# Fitting a minibinder around a target tryptophan

A tryptophan stands out on a helix of the target, a Roadblock/LC7 domain-containing protein from Polyangiaceae. Beside it lies a nonpolar patch edged with acidic residues, which a two-helix, 63-residue minibinder covers.

Target sequence: MKNERRRKRSEMVQEAASLYLEAVIERNRIKAMALASDEGLLVAGAGDGYDHEWLAALGVVTGEPHFDGMIAEITRGEGMVSFDVPVHGRTLRLSAVGKSPPSLEDASAALSRIFAPLFGASTPVVATS

Starting binder: MSEEERILRAWRRALAMAFRVLARLLREAKSEEEDKEVEELIAELDESWKAFREAEKAFKASQ

Predicted complex (target, then binder):
Amino acid sequence: MKNERRRKRSEMVQEAASLYLEAVIERNRIKAMALASDEGLLVAGAGDGYDHEWLAALGVVTGEPHFDGMIAEITRGEGMVSFDVPVHGRTLRLSAVGKSPPSLEDASAALSRIFAPLFGASTPVVATS
Amino acid sequence: MSEEERILRAWRRALAMAFRVLARLLREAKSEEEDKEVEELIAELDESWKAFREAEKAFKASQ
Repeated sequence: MKNERRRKRSEMVQEAASLYLEAVIERNRIKAMALASDEGLLVAGAGDGYDHEWLAALGVVTGEPHFDGMIAEITRGEGMVSFDVPVHGRTLRLSAVGKSPPSLEDASAALSRIFAPLFGASTPVVATS
Repeated sequence: MSEEERILRAWRRALAMAFRVLARLLREAKSEEEDKEVEELIAELDESWKAFREAEKAFKASQ
């Protein structure tokens, strides 16, 4: 019972994060986005026609020239910009296909609200959950 | 899921892990010798990446 509620909460948060990314893509000229852990594991993705797991994995090495060829291939030449986003004391990596970066402040605020139920369950309650 | 699809998914996961490990090692390298060693590993990873991409393409074409 307790594990089932935790799993459902995690699924809801992942779905909410994906819907947020979908909205960001639609509002901006962005083709795809991936939200990843600081180790490159996919947390949420949006944007058809791109492999979100690859965006997440290579998002942690954006800015390292040794990986530019691989990034170009998975982004079909569009390129990728990536940012560290603070969320509840953790650093997530947000990557976007294209050259138009999203607002970091907006992303940090939105993702913090979305993830609050997961951190409130295992740490002090966050009022915005 | 087919055996071939399962192998491709495992291979993708291994490559993603290798990207993360090598990027960290590149950032943490403290000597020219370590830099060169990590760069050689990245070049080997690039070859495996290319092989995986070709295998993935062939698998999708066969579906």

Every verdict on binding here comes from scoring a predicted structure, so neither structures nor outcomes are measured. Each variant edits the current lead, initially the starting binder, and its edits carry forward only if it takes the lead. Edited residues always belong to the binder, and the partners they contact belong to the target.

## Around target W54 and its acidic neighbours

Problem: R12 forms a salt bridge with target E53, F19 lies against W54, L58, F67 and M70, R53 grazes W54, and E56 sits near the like-charged D51. How is binding affected by R to M at position 12, F to W at 19, R to V at 53 and E to V at 56?

Solution: Negatively, in the prediction. No reliable pose emerges, so crowding by tryptophan and loss of the salt bridge are only possibilities.

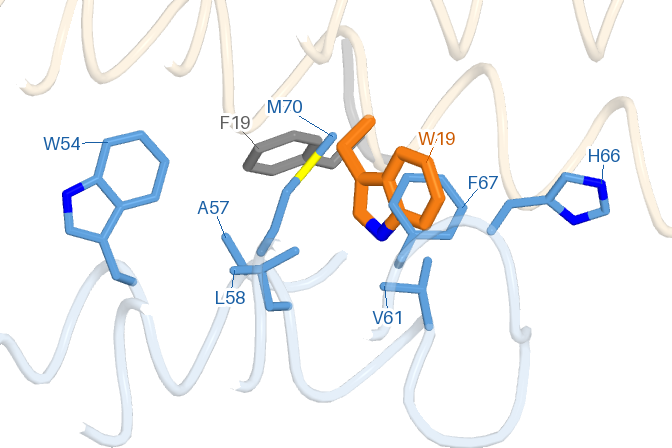
F to W at position 19 is overlaid on the earlier pose near target W54, L58, F67 and M70, with the old side chain gray, the new orange and target residues blue. Dashes in these pictures mark polar contacts in a single prediction; the description keeps to bonds found in a majority of the models.

Problem: R12 pairs with target E53, while W49 touches W54, M70, E73 and I74. In which direction do R to N at position 12 and W to Y at 49 shift affinity?

Solution: Downward; predicted affinity drops. The binder cannot be placed confidently, perhaps because it gives up both charge and nonpolar surface.

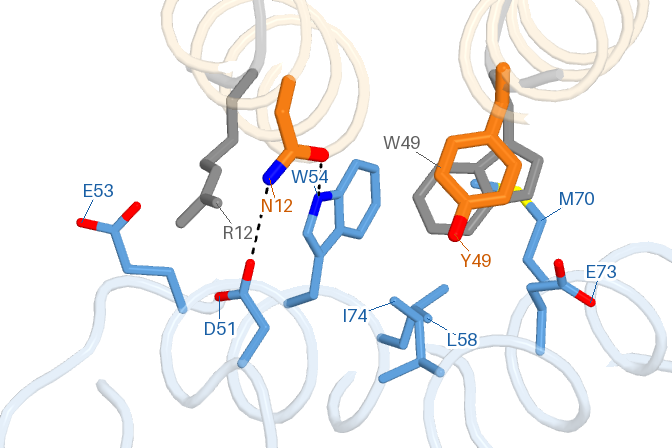
W to Y at position 49 and R to N at 12, near target E53, W54 and M70.

Problem: Besides pairing with target E53, R12 leans on W54. May I ask whether R to K at position 12 is bad news for binding?

Solution: No, it is very good news: predicted binding is far better, and this becomes the current lead. K12 bridges both D51 and E53 while still touching W54, and binder F19 gains contact with A57. Lysine's compact charged tip probably fits better between the two acids.

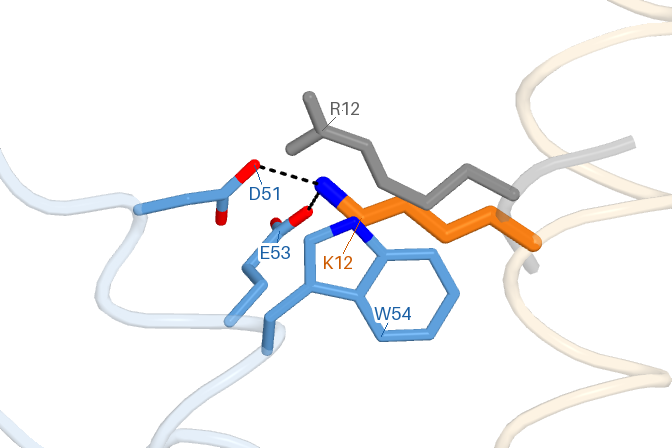
R to K at position 12, beside target D51, E53 and W54.

Problem: K12 bridges those acids, R13 brushes target L41, A16 grazes W54 and A57, and F52 touches W54. Are K to I at position 12, R to W at 13, A to S at 16 and F to V at 52 tolerated?

Solution: No, much predicted affinity is lost. W13 rests on L41 and S16 hydrogen-bonds to the backbone of target E39, but I12 cannot form salt bridges, a plausible cost.

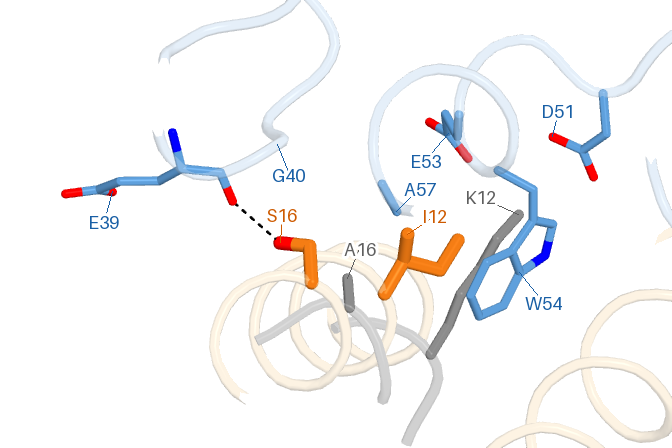
K to I at position 12 and A to S at 16, near target E39, D51, E53 and A57.

## From target H66 to E73

Problem: L26 rests on target H66, and R53 pairs with E73. What consequence do L to E at position 26 and R to Q at 53 have?

Solution: Modelled binding becomes weaker. E26 hydrogen-bonds to H66 but approaches the acidic E64, and Q53 loses the salt bridge. Either electrostatic change could contribute.

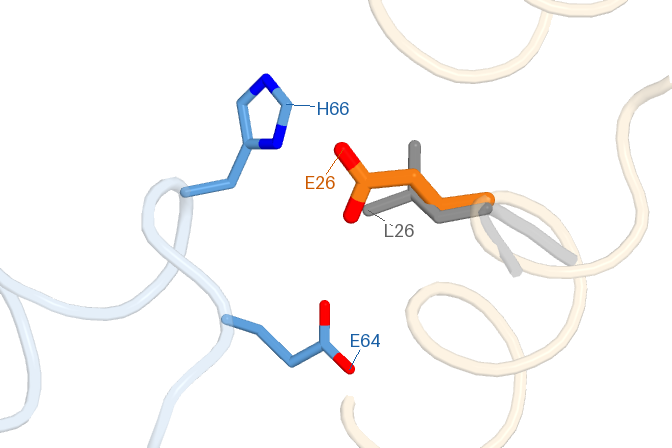
L to E at position 26, beside target E64 and H66.

Problem: L15 touches target W54, while W49 spans W54, L58, M70 and I74 and hydrogen-bonds to E73. What is your call on L to A at position 15 with W to F at 49: keep, cut or indifferent?

Solution: Keep; predicted binding improves, and both edits enter the current lead. A15 still touches W54, and F49 retains its neighbours without the hydrogen bond. Binder R9 now pairs with E53, and binder W11 reaches W54. Smaller side chains may let the helices settle better, though neither edit is isolated.

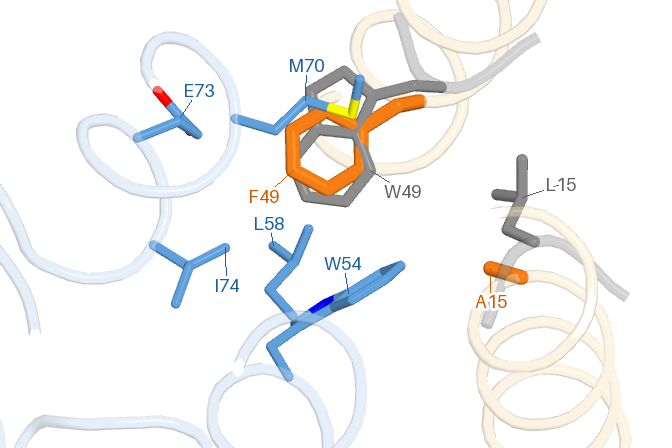
W to F at position 49 and L to A at 15, near target W54, M70 and I74.

Problem: K30, in the binder's loop, has no steady partner, while R53 touches target W54 and I74 and pairs with E73. How do K to D at position 30 and R to M at 53 affect binding?

Solution: Negatively, by computation. M53 keeps only W54, and binder K57 also loses its salt bridge to E73, suggesting that positive charge is useful here.

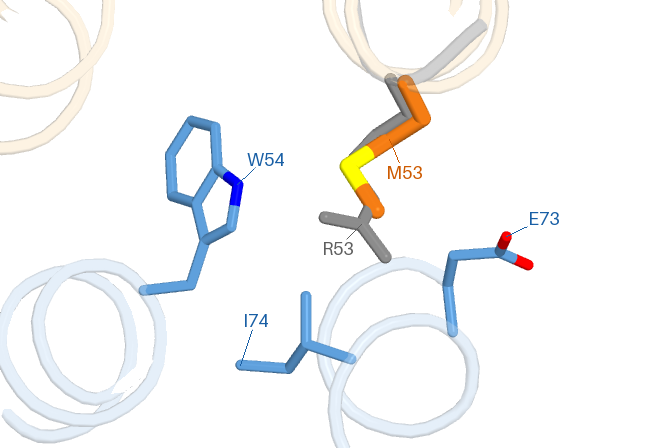
R to M at position 53, beside target W54, E73 and I74.

Problem: R9 pairs with target E53, R13 touches L41, L26 meets E64 and H66, and K60 pairs with D51. Which way does affinity move with R to L at position 9, R to W at 13, L to F at 26 and K to L at 60?

Solution: Downward, the prediction says. W13 keeps L41, but F26 retains only H66. The salt bridges from positions 9 and 60 vanish, as does that between binder K12 and E53, probably loosening the hold on the acidic rim.

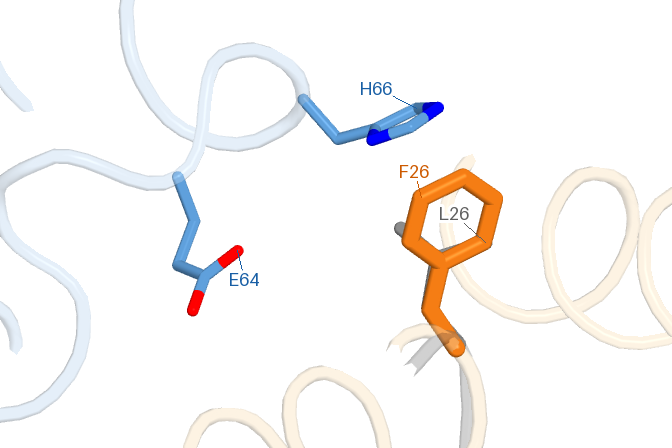
L to F at position 26, beside target E64 and H66.

## The nonpolar patch

Problem: A16 faces target A57, F19 nestles among W54, A57, L58, V61, F67 and M70, L26 meets E64 and H66, and R53 pairs with E73. Would you say A to E at position 16, F to W at 19, L to E at 26 and R to L at 53 are bad news?

Solution: Yes, very bad news for predicted binding. No dependable pose is available to explain it, though extra central bulk and added negative charge near an acidic surface are reasonable suspects.

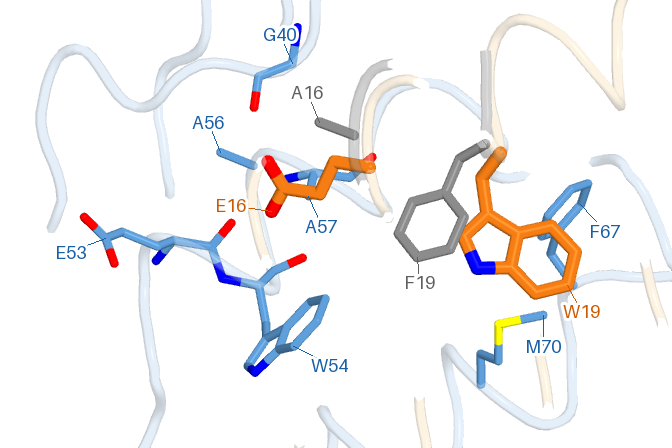
F to W at position 19 and A to E at 16, overlaid on the earlier pose near target E53, W54, A57 and F67.

Problem: R9 pairs with target E53, R13 touches L41, A16 faces A57, and F49 spans W54, L58, M70, E73 and I74. Does affinity withstand R to K at position 9, R to H at 13, A to Q at 16 and F to Y at 49?

Solution: No, computed affinity falls sharply. H13 and Q16 keep their partners, but K9 disengages, and Y49 hydrogen-bonds to E73 while losing L58 and I74. The hydroxyl may draw the ring away from the patch.

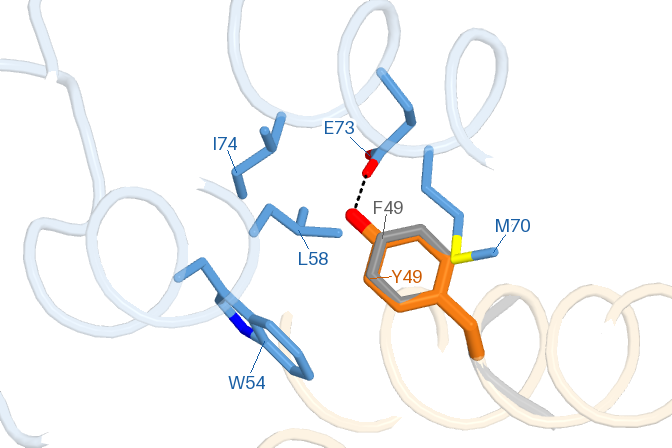
F to Y at position 49, among target W54, L58, M70, E73 and I74.

Problem: R13 touches target L41, F19 fills the patch, L45 has no steady partner, and F52 meets W54. What follows from R to M at position 13, F to D at 19, L to A at 45 and F to L at 52?

Solution: Predicted binding becomes far weaker, and the binder's placement is uncertain. Burying aspartate's charge among nonpolar residues would likely be costly.

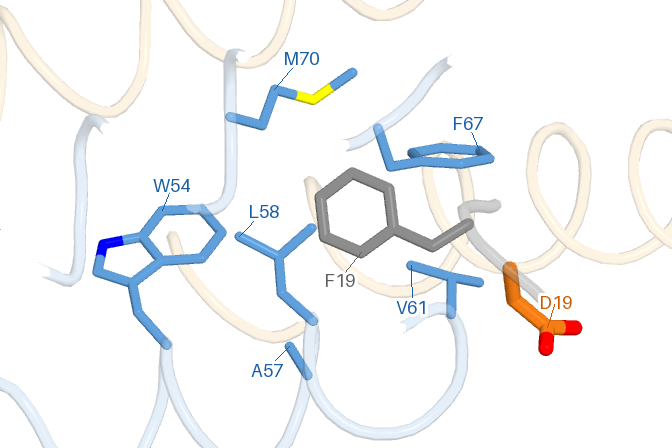
F to D at position 19, overlaid on the earlier pose among target W54, L58, F67 and M70.

Problem: A18 makes no lasting target contact, and F52 leans on W54. Keep, cut or indifferent: A to G at position 18 with F to Y at 52?

Solution: Cut; modelled binding worsens. Y52 still meets W54, while binder R9 and R53 lose their packing against E53 and I74, respectively. Glycine may loosen the helix, but the contacts give no clear cause.

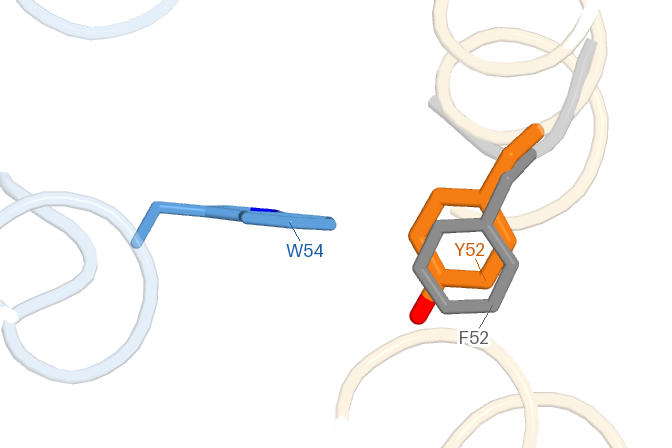
F to Y at position 52, beside target W54.

Problem: A16 faces target A57, F19 fills the patch, R20 hydrogen-bonds to the backbone of target E39, and K60 pairs with D51. How is binding affected by A to L at position 16, F to V at 19, R to N at 20 and K to R at 60?

Solution: Negatively, as modelled. L16 reaches E53 and W54, but V19 loses W54, A57 and M70, and both the hydrogen bond and the salt bridge disappear. Leucine may only partly replace the missing ring's coverage.

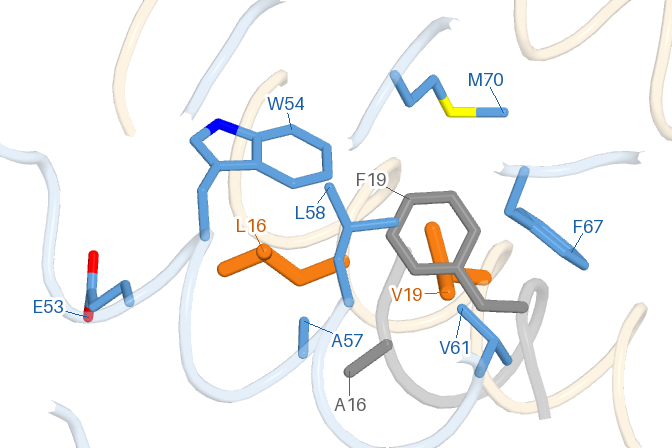
F to V at position 19 and A to L at 16, near target W54, A57, F67 and M70.

## Along target F67 and M70

Problem: L22 and A23 graze target F67, D46 touches M70, and R53 pairs with E73. Which way does affinity shift with L to V at position 22, A to F at 23, D to Q at 46 and R to F at 53?

Solution: Steeply downward, in the prediction. F23 contacts V61, E64 and F67, and Q46 hydrogen-bonds to the H66 backbone. However, binder I42 loses F67, and binder positions 53 and 57 lose their salt bridges to E73. These losses may outweigh the additions.

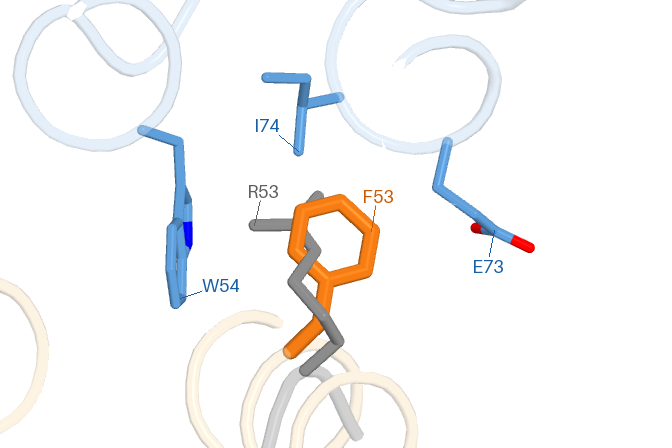
R to F at position 53, beside target W54, E73 and I74.

Problem: A15 and F52 touch target W54, A18 has no steady partner, and D46 meets M70. May I ask whether A to L at position 15, A to G at 18, D to E at 46 and F to Y at 52 are bad news?

Solution: No, they are good news for predicted binding, and all four join the current lead. The edited residues keep their partners, and binder A23 settles against F67. Since G18 and Y52 together fare worse on their own, the gain probably involves L15, E46 or both, whose longer side chains could cover W54 and M70 more fully.

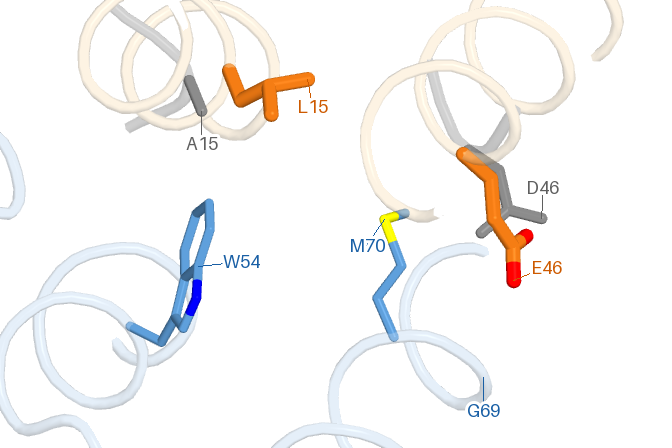
D to E at position 46 and A to L at 15, near target W54, G69 and M70.

## The face of the binder's first helix

Problem: K12 bridges target D51 and E53, and F19 occupies the nonpolar patch. Are K to S at position 12 and F to Y at 19 tolerated without loss of affinity?

Solution: No, predicted affinity drops heavily, with no trustworthy pose. Serine cannot form the salt bridges and tyrosine may bury a hydroxyl, but their effects cannot be separated.

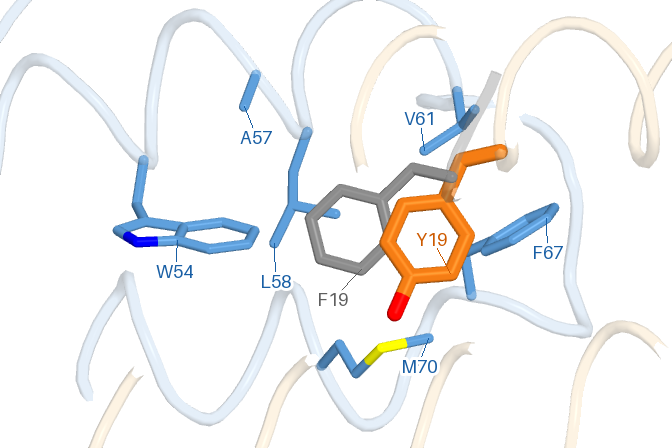
F to Y at position 19, among target W54, L58, V61 and F67.

Problem: L15 lies against target W54. What consequence does L to Q at position 15 have?

Solution: Computed binding becomes far weaker. Q15 still touches W54, but binder K12 loses its salt bridge to E53, and binder F19 loses V61 and F67. A polar amide here seems to shift the helix and disturb neighbouring anchors.

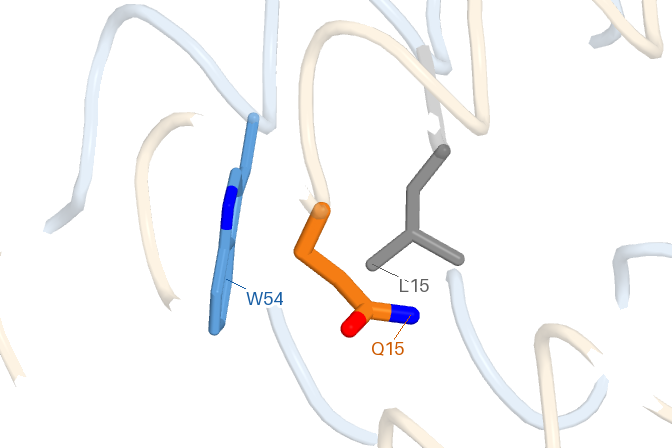
L to Q at position 15, beside target W54.

Problem: L26 rests against target E64 and H66. What is your call on L to N at position 26: keep, cut or indifferent?

Solution: Cut; predicted binding worsens greatly. N26 only skims both partners, and binder E39 loses its hydrogen bond to H66, although binder R27 gains a salt bridge to E64. Asparagine probably lacks the nonpolar surface to hold this edge.

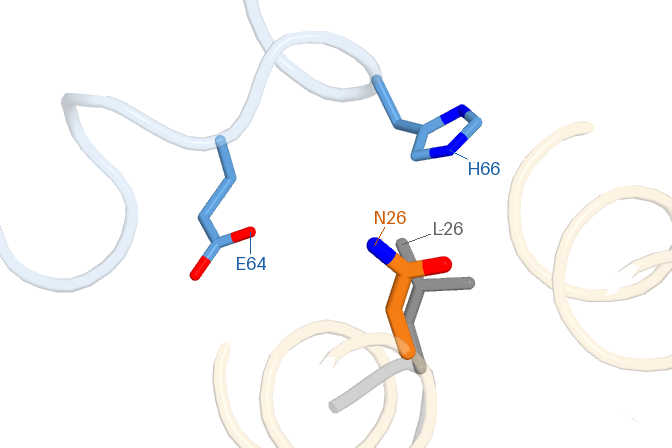
L to N at position 26, beside target E64 and H66.

## The whole interface

The best design overall is the current lead, predicted to bind far better than the start, from which it differs by K12, G18, E46, F49 and Y52.

Final binder: MSEEERILRAWKRALAMGFRVLARLLREAKSEEEDKEVEELIAELEESFKAYREAEKAFKASQ

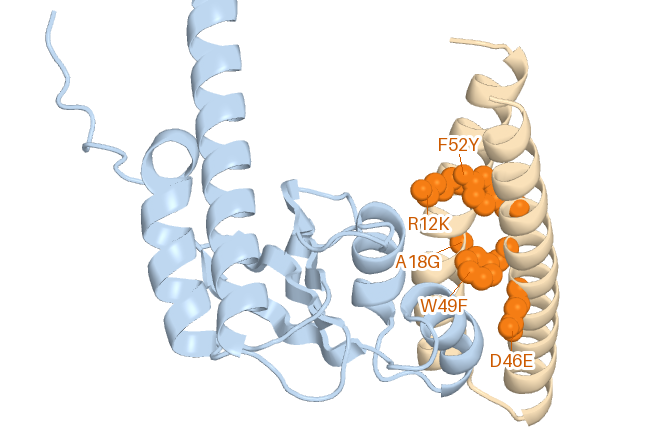
The final complex shows the target in pale blue, the binder in pale orange and side chains differing from the start as orange spheres.

The predictions favor a nonpolar centre on the binder: phenylalanine at 19 and 49 across the patch around target W54 and M70, leucine at 15 against W54, and leucine at 26 against H66. Around it, they favor positive charge facing the target's acids, with lysine at 12 between D51 and E53 and arginine at 53 beside E73. Single edits support the choices at 12, 15 and 26, while the others are inferred from combinations. Binder E39 and I42 also contact H66 but are never varied, and G18, E46 and Y52 have no individually established benefit.

The predictions argue against polar replacements at 15 or 26 and, less directly, against resizing F19, adding a hydroxyl at 19 or 49, or stripping positive charge from the rim. A new hydrogen bond or salt bridge appears to be poor compensation when the existing packing suffers.